# Shaping a minibinder for a VapC toxin

The target is a VapC family toxin from a type II toxin-antitoxin system of Salinibacter ruber.

Target sequence: MAPPRRGGRAHSDYAKGTGRGSDQGSQGGREGGLTPVFSEQSERRVRALNPPVISRLTDVELHSALAKKVRRDELTEEDAQRVQELFRDHCDRGLYHTVSIQDTDFLQARRWMAQRSTALRTLDALHLATANRHELRILTADRVMNRAGRHLDLPVERLREE

Starting binder sequence: MKRVLFSADLLLYLLLRIVEFFRKAYKKYKEMAKNSDDPEEPEKYYKKKLEIADEFLENILEAMEENPEALSFEKVEKYFKKFDKQLDE

Here is the predicted structure of the unmutated complex.
């Protein structure tokens, strides 16, 4: 019998081993007063603004990044759940404008990757292609995406560290 | 003004900063609950922190709409620091 993969039941086993440290898991999340939510007044003010755009990939990427940080002990499961709940609350309130990835975005991303002139990863290239199709500006904290934007003459802005 | 797409790394950065702010607030809330005779005082403090987080996000979105090129980590941290100080009064 092959040993089970760690991912098959590993998360629940970890939670069992740290039961006292995961009061969040037994208490049900938002009822503990830890999860931020927008007030009704703030929600109306934010909706009057031009909302930031995310893609269908952004949701998946966010959850993947959270899982990675938890596995590396860079983030507790409790805080990962708080981030997840905050993002879900924002989406439920319509604070983001969500766009889909289309076949033409895959073709455009492939063309850029075939140039072999950037360090873009596949998902970054899809983000850029989707934004380009919608004539969006892109705001990122990532140097690779910013440098690629300059090389490809795309409107990518990087959050400055200064 | 054209809309701006947030990359996943930017979104994660902003959400984590907000969560960190609330973790600090919750720690102080628990400390106040141990030391205060009035159970409403810690709840009032925590609700005020929630309002500040809402205001922080509104300011970021408003700055994005006006001039996204001028937004920086320094400006984001300045907004956070400013609102955190208001609560500690």
């Amino acid at each position: 019998m092959a040993p089970p993969r760690r991912g098959g039941r590993a998360h629940s086993d970890y939670a069992k081993g740290t039961g006292r440290g995961s009061d969040q898991g037994s208490q049900g999340g938002r009822e503990g007063g830890l999860t931020p939510v927008f007030s009704e007044q703030s929600e109306r003010r934010v909706r009057a603004l031009n909302p930031p755009v995310i893609s269908r990939l952004t949701d998946v990427e966010l959850h993947s990044a959270l899982a990675k940080k938890v596995r590396r002990d860079e983030l507790t499961e409790e805080d990962a759940q708080r981030v997840q709940e905050l993002f879900r609350d924002h989406c439920d309130r319509g604070l983001y404008h969500t766009v889909s990835i289309q076949d033409t975005d895959f073709l455009q991303a492939r063309r850029w990757m075939a140039q072999r002139s950037t360090a873009l990863r596949t998902l970054d290239a899809l983000h850029l292609a989707t934004a380009n199709r919608h004539e969006l500006r892109i705001l990122t904290a990532d140097r690779v995406m910013n440098r690629a934007g300059r090389h490809l003459d795309l409107p990518v802005e990087r959050l400055r560290e200064e | 003004m054209k809309r701006v797409l947030f990359s996943a790394d930017l979104l994660l950065y902003l959400l984590l900063r907000i969560v960190e702010f609330f973790r600090k607030a919750y720690k102080k809330y628990k400390e106040m609950a141990k030391n205060s005779d009035d159970p409403e005082e810690p709840e009032k403090y925590y609700k005020k922190k929630l309002e500040i987080a809402d205001e922080f996000l509104e300011n970021i979105l408003e700055a994005m709409e006006e001039n996204p090129e001028a937004l920086s980590f320094e400006k984001v941290e300045k907004y956070f620091k400013k609102f955190d100080k208001q609560l500690d009064e």

Nothing here has been measured: all structures and effects on binding are computed predictions.

## The binder's first helix and strand

What does Leu15→Val do in the binder's first helix, where the leucine rests against the target's Leu62, Val83, Leu86 and Phe87?

Result: The variant ranks worse than the starting design, which remains the baseline. Valine still reaches the target's Val83 and Leu86 but loses Leu62 and Phe87. Its shorter side chain probably leaves this hydrophobic patch underfilled.

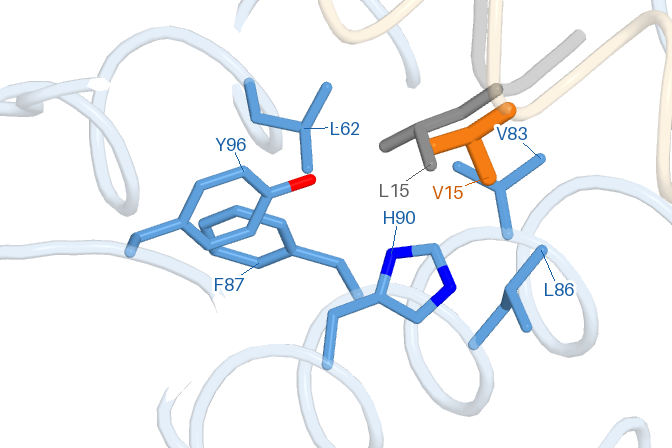
Leu15→Val, with the old side chain in gray, the new one in orange and target residues including Leu62, Val83, Leu86 and Phe87 in blue. The close-ups each come from a single predicted structure, whose polar contacts are dashed; some don't hold up in repeat predictions, and the text doesn't count them.

How does Leu5→Phe fare on the binder's strand, where the leucine touches the target's Val53, Ala131 and Leu136 and makes backbone hydrogen bonds with Arg137 and Leu139?

Result: It is predicted to bind more tightly and becomes the baseline. Phenylalanine keeps those contacts and adds the target's Ile54, Ser55, His127 and Ile138. The ring appears to fill a roomy, mostly nonpolar pocket more completely.

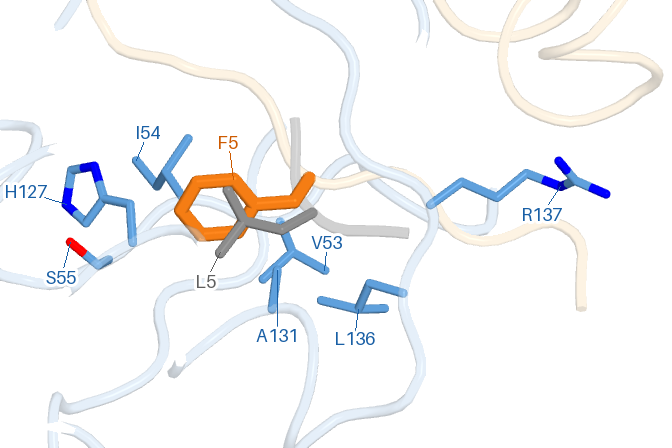
Leu5→Phe among the target's Val53, Ile54, Ser55, His127, Ala131 and Leu136.

## The helices and the strand beside them

What follows from Asn59→Asp in the binder's second helix, where the asparagine has no lasting contact with the target?

Result: The ranking is essentially unchanged, and the baseline keeps asparagine. Aspartate finds no steady partner either, which may be why the added charge matters little.

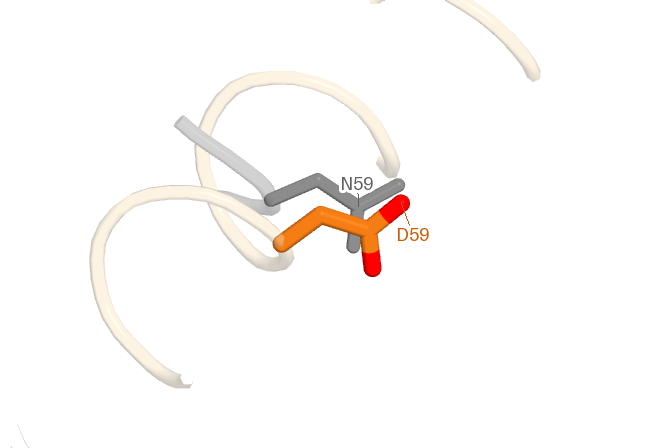
Asn59→Asp, with no target residue near enough to draw.

What happens with Ala8→Leu at the start of the binder's first helix, where alanine touches the target's Glu61?

Result: The change is predicted to be tolerated, without gain, and is not kept. Leucine adds the target's Leu62, but other contacts slip, including that between binder Leu12 and target Leu66. The gains and losses may cancel.

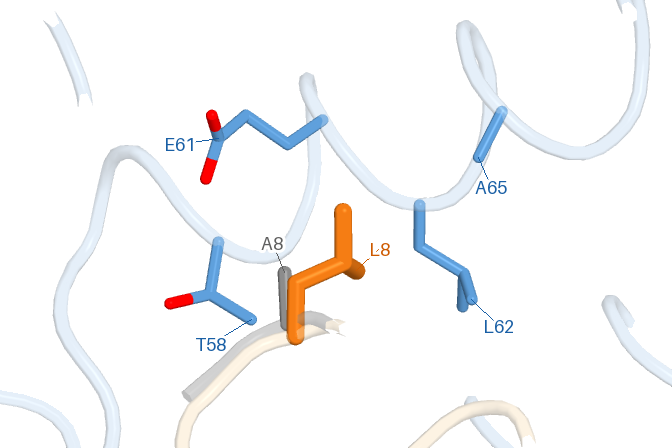
Ala8→Leu beside the target's Thr58, Glu61, Leu62 and Ala65.

What if Phe5→Leu is paired with Phe6→Ile? On the binder's strand, Phe5 occupies the pocket around the target's Val53 and His127, while Phe6 lies against the target's Pro52.

Result: The pair ranks level with the baseline, which stays. Leu5 gives up the target's Ile54, Ser55 and His127, Ile6 holds on to Pro52, and the backbone pairing survives. The contacts do not explain why losing the ring at position 5 costs nothing here. Ile6 may compensate, or the ring's benefit may depend on its neighbors.

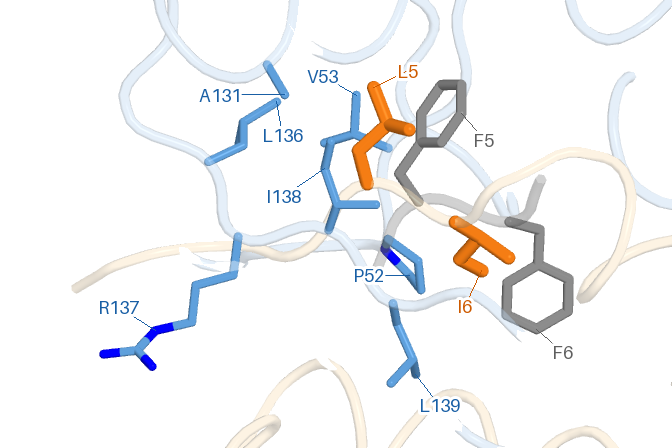
Phe5→Leu and Phe6→Ile with the target's Pro52, Val53, Ala131 and Leu136 through Leu139.

How do Phe5→Val, Asp9→Met and Val19→His act together? Binder Phe5 fills its pocket, and Asp9 hydrogen-bonds to the target's Thr140 and the backbone of Ala141 and Asp142. Farther along the first helix, binder Val19 meets the target's Asp79, Arg82 and Val83.

Result: The predicted effect is negative, and none of the changes is kept. The binder shifts on the target. The Val5 side chain reaches only target Val53, and Met9 loses the hydrogen bonds and merely grazes target Ala65, although His19 gains a hydrogen bond to target Asp79. The emptier pocket and lost polar anchor are plausible causes, but their effects cannot be separated.

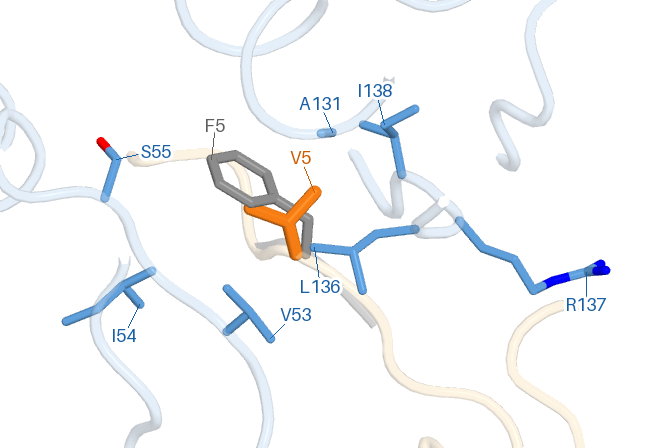
Phe5→Val with target residues including Val53, Ile54, Ser55, Ala131 and Ile138.

What comes of Ser7→Thr with Asp54→Gln? Ser7, in the loop after the binder's strand, hydrogen-bonds to the target's Leu139 backbone and Thr140 and touches Met145. Asp54, in the binder's second helix, has no steady partner in this baseline.

Result: The predicted effect is neutral, so the baseline stands. Thr7 preserves the hydrogen bonds but loses target Met145. Gln54 bonds to the backbone of target Val37 and lies against Phe38 and Ser39, so added contacts do not by themselves ensure a better ranking.

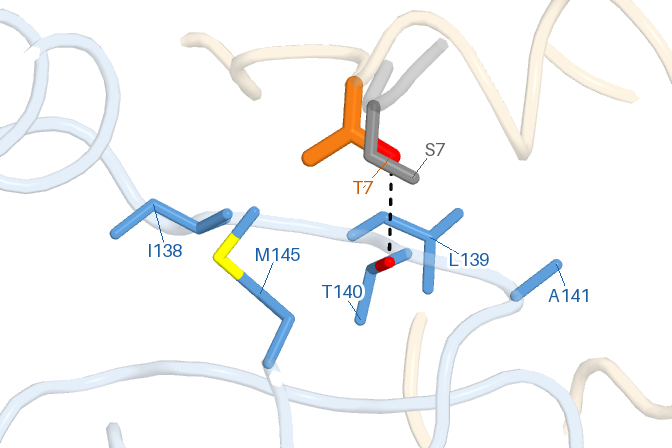
Ser7→Thr near the target's Ile138, Leu139, Thr140, Ala141 and Met145.

Where does Leu10→Val with Glu58→Leu lead? In the binder's first helix, Leu10 touches the target's Leu139 and Thr140; in the second, Glu58 forms a salt bridge with the target's Arg45.

Result: This variant ranks far better and becomes the baseline. Val10 keeps the old contacts and adds target Leu159, while Leu58 lies against target Ser42 and Arg45. The binder settles into a shifted position in which its Glu55 takes over the salt bridge to Arg45, its Asp54 hydrogen-bonds to Ser42, and its Phe6 reaches Leu139. A smaller residue at 10 and a nonpolar one at 58 may allow a closer overall fit, though neither can be credited alone.

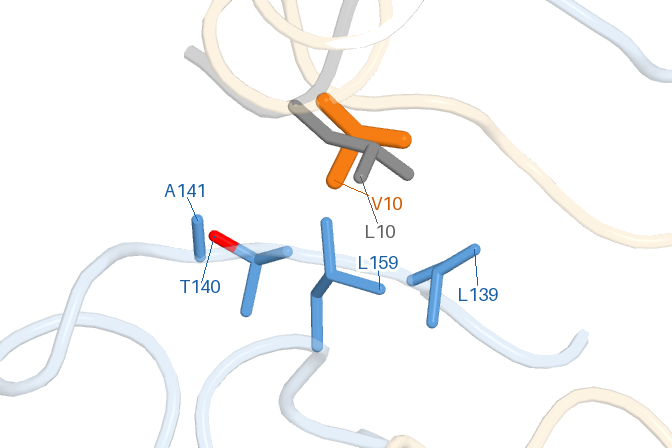
Leu10→Val against the target's Leu139, Thr140, Ala141 and Leu159.

## The helical bundle

What is the effect of Leu14→Ala in the binder's first helix, where the leucine makes no persistent contact with the target?

Result: The change is predicted to be severely damaging and is dropped. Alanine makes no steady contact either, and binder Asp54 loses its links to the target's Ser42 and Arg93. Direct contacts at position 14 do not explain the loss. The leucine may support the binder's own core and so hold the helices in place.

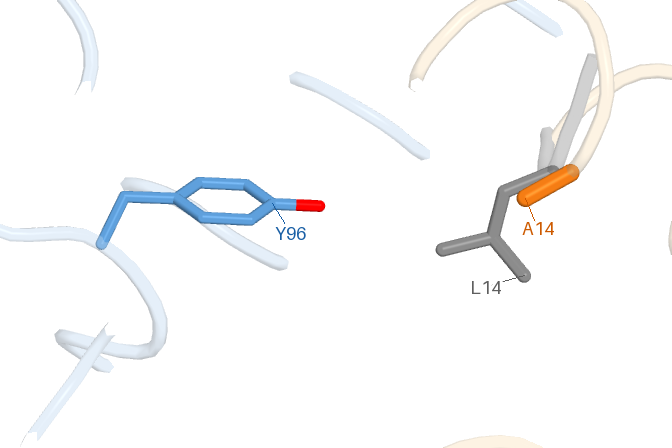
Leu14→Ala with the target's Tyr96.

How does the design respond to Leu57→Ser and Phe73→His? Binder Leu57, in the second helix, touches the target's His90, and binder Phe73, in the third, lies along the target's Leu159, Arg160 and Glu161.

Result: It is predicted to bind more weakly, and the baseline is retained. Ser57 only brushes His90, and His73 keeps just Glu161. Binder Asp9 also loses its hydrogen bond to target Thr140. Reduced nonpolar packing could be responsible, but this variant does not show which position matters.

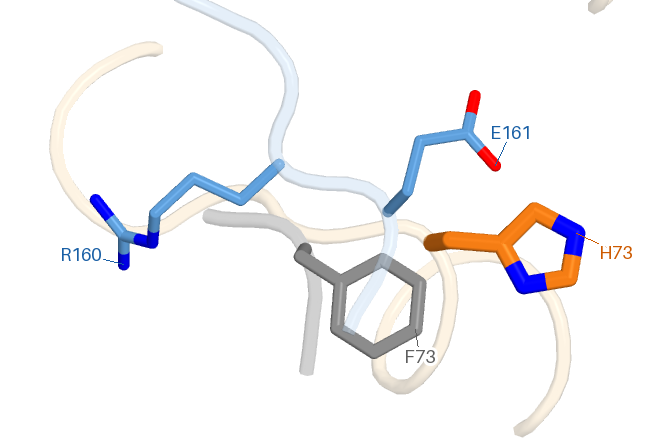
Phe73→His near the target's Arg160 and Glu161, with the old binder overlaid on the new pose.

## The strand, its loop and the neighboring helices

What does Ser7→Met do in the binder's loop, where serine hydrogen-bonds to the target's Leu139 backbone and to Thr140?

Result: It ranks about the same, and serine stays. Methionine keeps the backbone-to-backbone bond with target Leu139 and spreads onto Asp124, His127, Ile138 and Met145. That extra packing may just repay the loss of serine's side-chain hydrogen bonds.

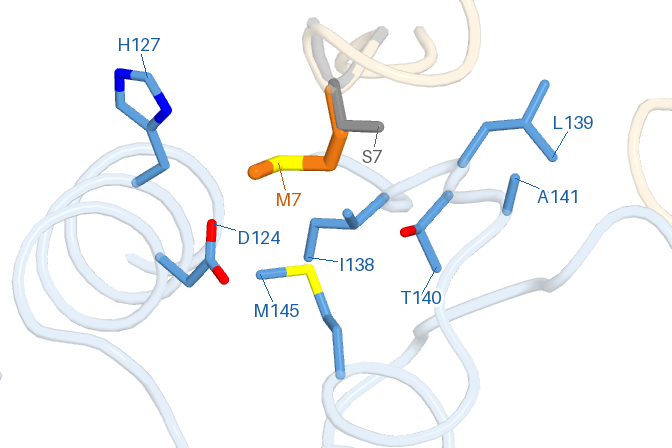
Ser7→Met among the target's Asp124, His127, Ile138, Leu139, Thr140 and Met145.

What about Arg3→Tyr, Tyr46→Gln and Leu58→Ile together? On the binder's strand, Arg3 hydrogen-bonds to target Asn50, touches Pro51, Val53 and His97, and pairs with the Arg137 backbone. In the second helix, Tyr46 skims target Gly32 and Gly33, and Leu58 rests on target Ser42 and Arg45.

Result: The combination ranks far worse and is set aside. Tyr3 gains target Leu136 but loses His97 and the hydrogen bonds. Gln46 has no steady contact, Ile58 adds target Val46, and binder Asp54 loses its bond to target Ser42. Looser anchoring of the strand or the second helix is a possible cause, though no single change is isolated.

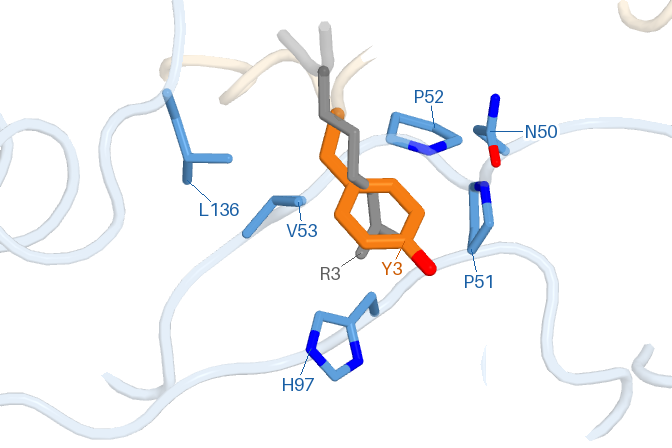
Arg3→Tyr beside the target's Asn50, Pro51, Val53, His97 and Leu136.

How do Ser7→Ala and Leu57→Ile fare, given that the binder's serine bonds to target Leu139 and Thr140 and its leucine touches target His90?

Result: The pair is predicted to be tolerated but brings no gain, leaving the baseline as it is. Ala7 keeps the backbone pairing with Leu139 and still touches Thr140, and Ile57 still meets His90. The serine hydroxyl seems dispensable.

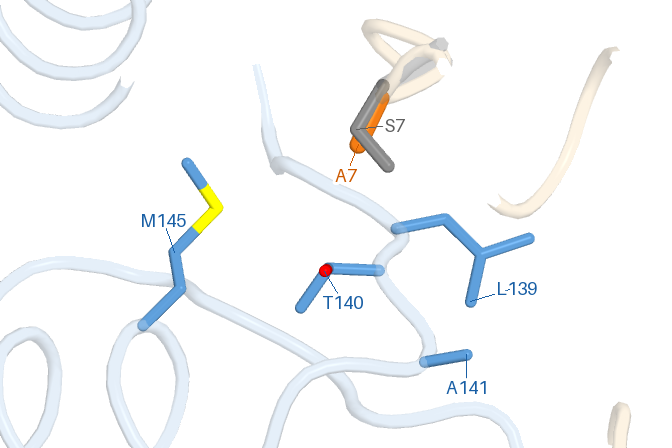
Ser7→Ala with the target's Leu139, Thr140, Ala141 and Met145.

What happens when Ser7→Arg joins Leu12→Met and Asn59→Tyr? Binder Ser7 bonds to target Leu139 and Thr140, binder Leu12 lies against target Leu62 and Leu66, and in this baseline binder Asn59 hydrogen-bonds to target Arg45.

Result: Weaker binding is predicted, so the changes are not carried forward. Arg7 forms salt bridges with the target's Glu61 and Asp124 and a hydrogen bond to His127, and Met12 adds the target's Ala65 and Lys69. However, Tyr59 loses Arg45, the binder shifts, and its Arg3 loses interactions with target Asn50, Pro51 and His97. The rearrangement may cost more than the new contacts provide, and any of the changes could drive it.

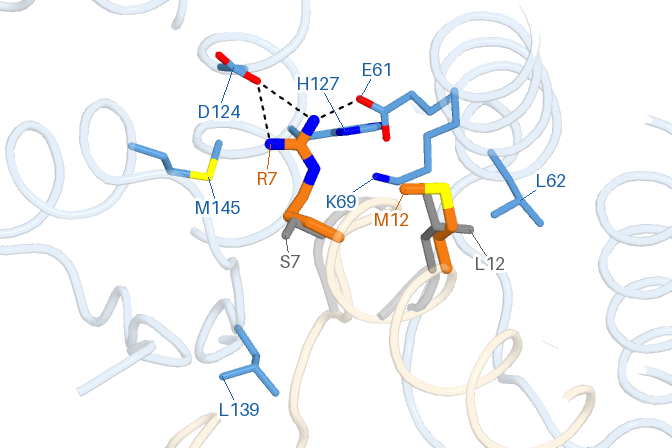
Ser7→Arg and Leu12→Met with target residues including Glu61, Leu62, Lys69, Asp124 and His127.

What is the joint effect of Phe6→Leu, Leu57→Asn and Glu65→Asn? On the binder's strand, Phe6 touches target Pro52 and Leu139 and pairs with the Val53 backbone. In the second helix, Leu57 meets target His90, and Glu65 hydrogen-bonds to the backbone of target Asn50.

Result: The set is predicted to be advantageous and becomes the baseline. Leu6 and Asn65 keep their predecessors' contacts, while Asn57 lightly brushes the target's His90 and Leu95. Binder Arg3 loses its contact with target Pro51 and its backbone bond to Arg137. The contacts offer no clear explanation for the gain, which belongs to the changes as a group.

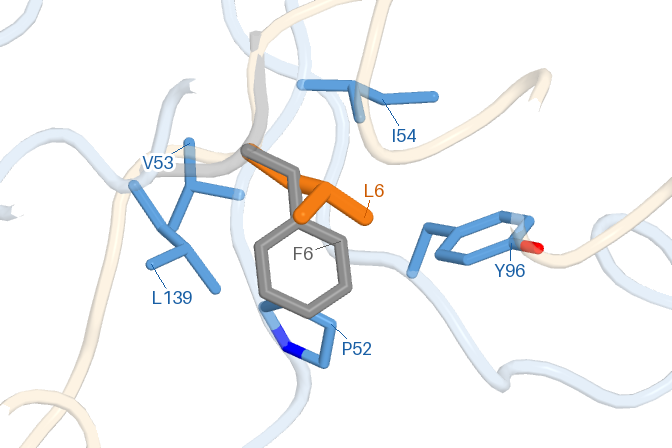
Phe6→Leu among the target's Pro52, Val53, Ile54, Tyr96 and Leu139.

## The whole interface

The best design carries Leu5→Phe, Phe6→Leu, Leu10→Val, Leu57→Asn, Glu58→Leu and Glu65→Asn. It ranks far better than the start, and its interface is predicted with confidence.

Final binder sequence: MKRVFLSADVLLYLLLRIVEFFRKAYKKYKEMAKNSDDPEEPEKYYKKKLEIADEFNLNILEAMNENPEALSFEKVEKYFKKFDKQLDE

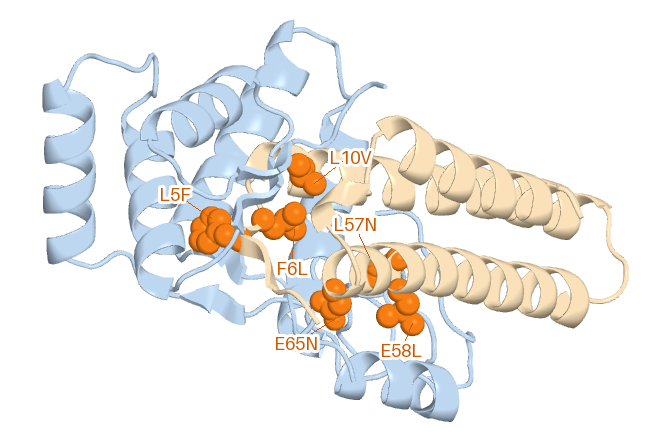
The final complex, with the target in pale blue, the binder in pale orange and side chains that differ from the start as orange spheres.

The predictions favor a binder whose residues 4 to 7 pair with the target's backbone at Val53, Arg137 and Leu139. Binder position 5 suits a large hydrophobic side chain: phenylalanine ranks above leucine as a lone change, although leucine holds level when paired with Ile6. Position 6 accepts several nonpolar residues. Position 7 tolerates serine, threonine, alanine or methionine, all of which keep the backbone bond.

Along the binder's first helix, the favored designs place leucines at 11, 12, 15 and 16 against the target's hydrophobic surface around Leu62, Val83 and Phe87. They also keep Asp9 as a polar anchor to target Thr140 and the adjoining loop. Binder Val10 and Leu58 together give the largest predicted gain, with Asp54, Glu55, Asn59 and Glu62 supplying polar partners for the target's Ser42, Arg45 and Arg93 in the final design. Binder Phe73 covers the target's Leu159 to Glu161, whereas binder position 57 need not be hydrophobic.

The predictions argue most directly against shrinking binder Leu15 or Leu14, even though the latter has no steady target contact. With less certainty, because the changes come in groups, they also disfavor valine at 5, histidine at 73, tyrosine at 3 or 59, arginine at 7, and giving up the hydrogen bonds of Asp9.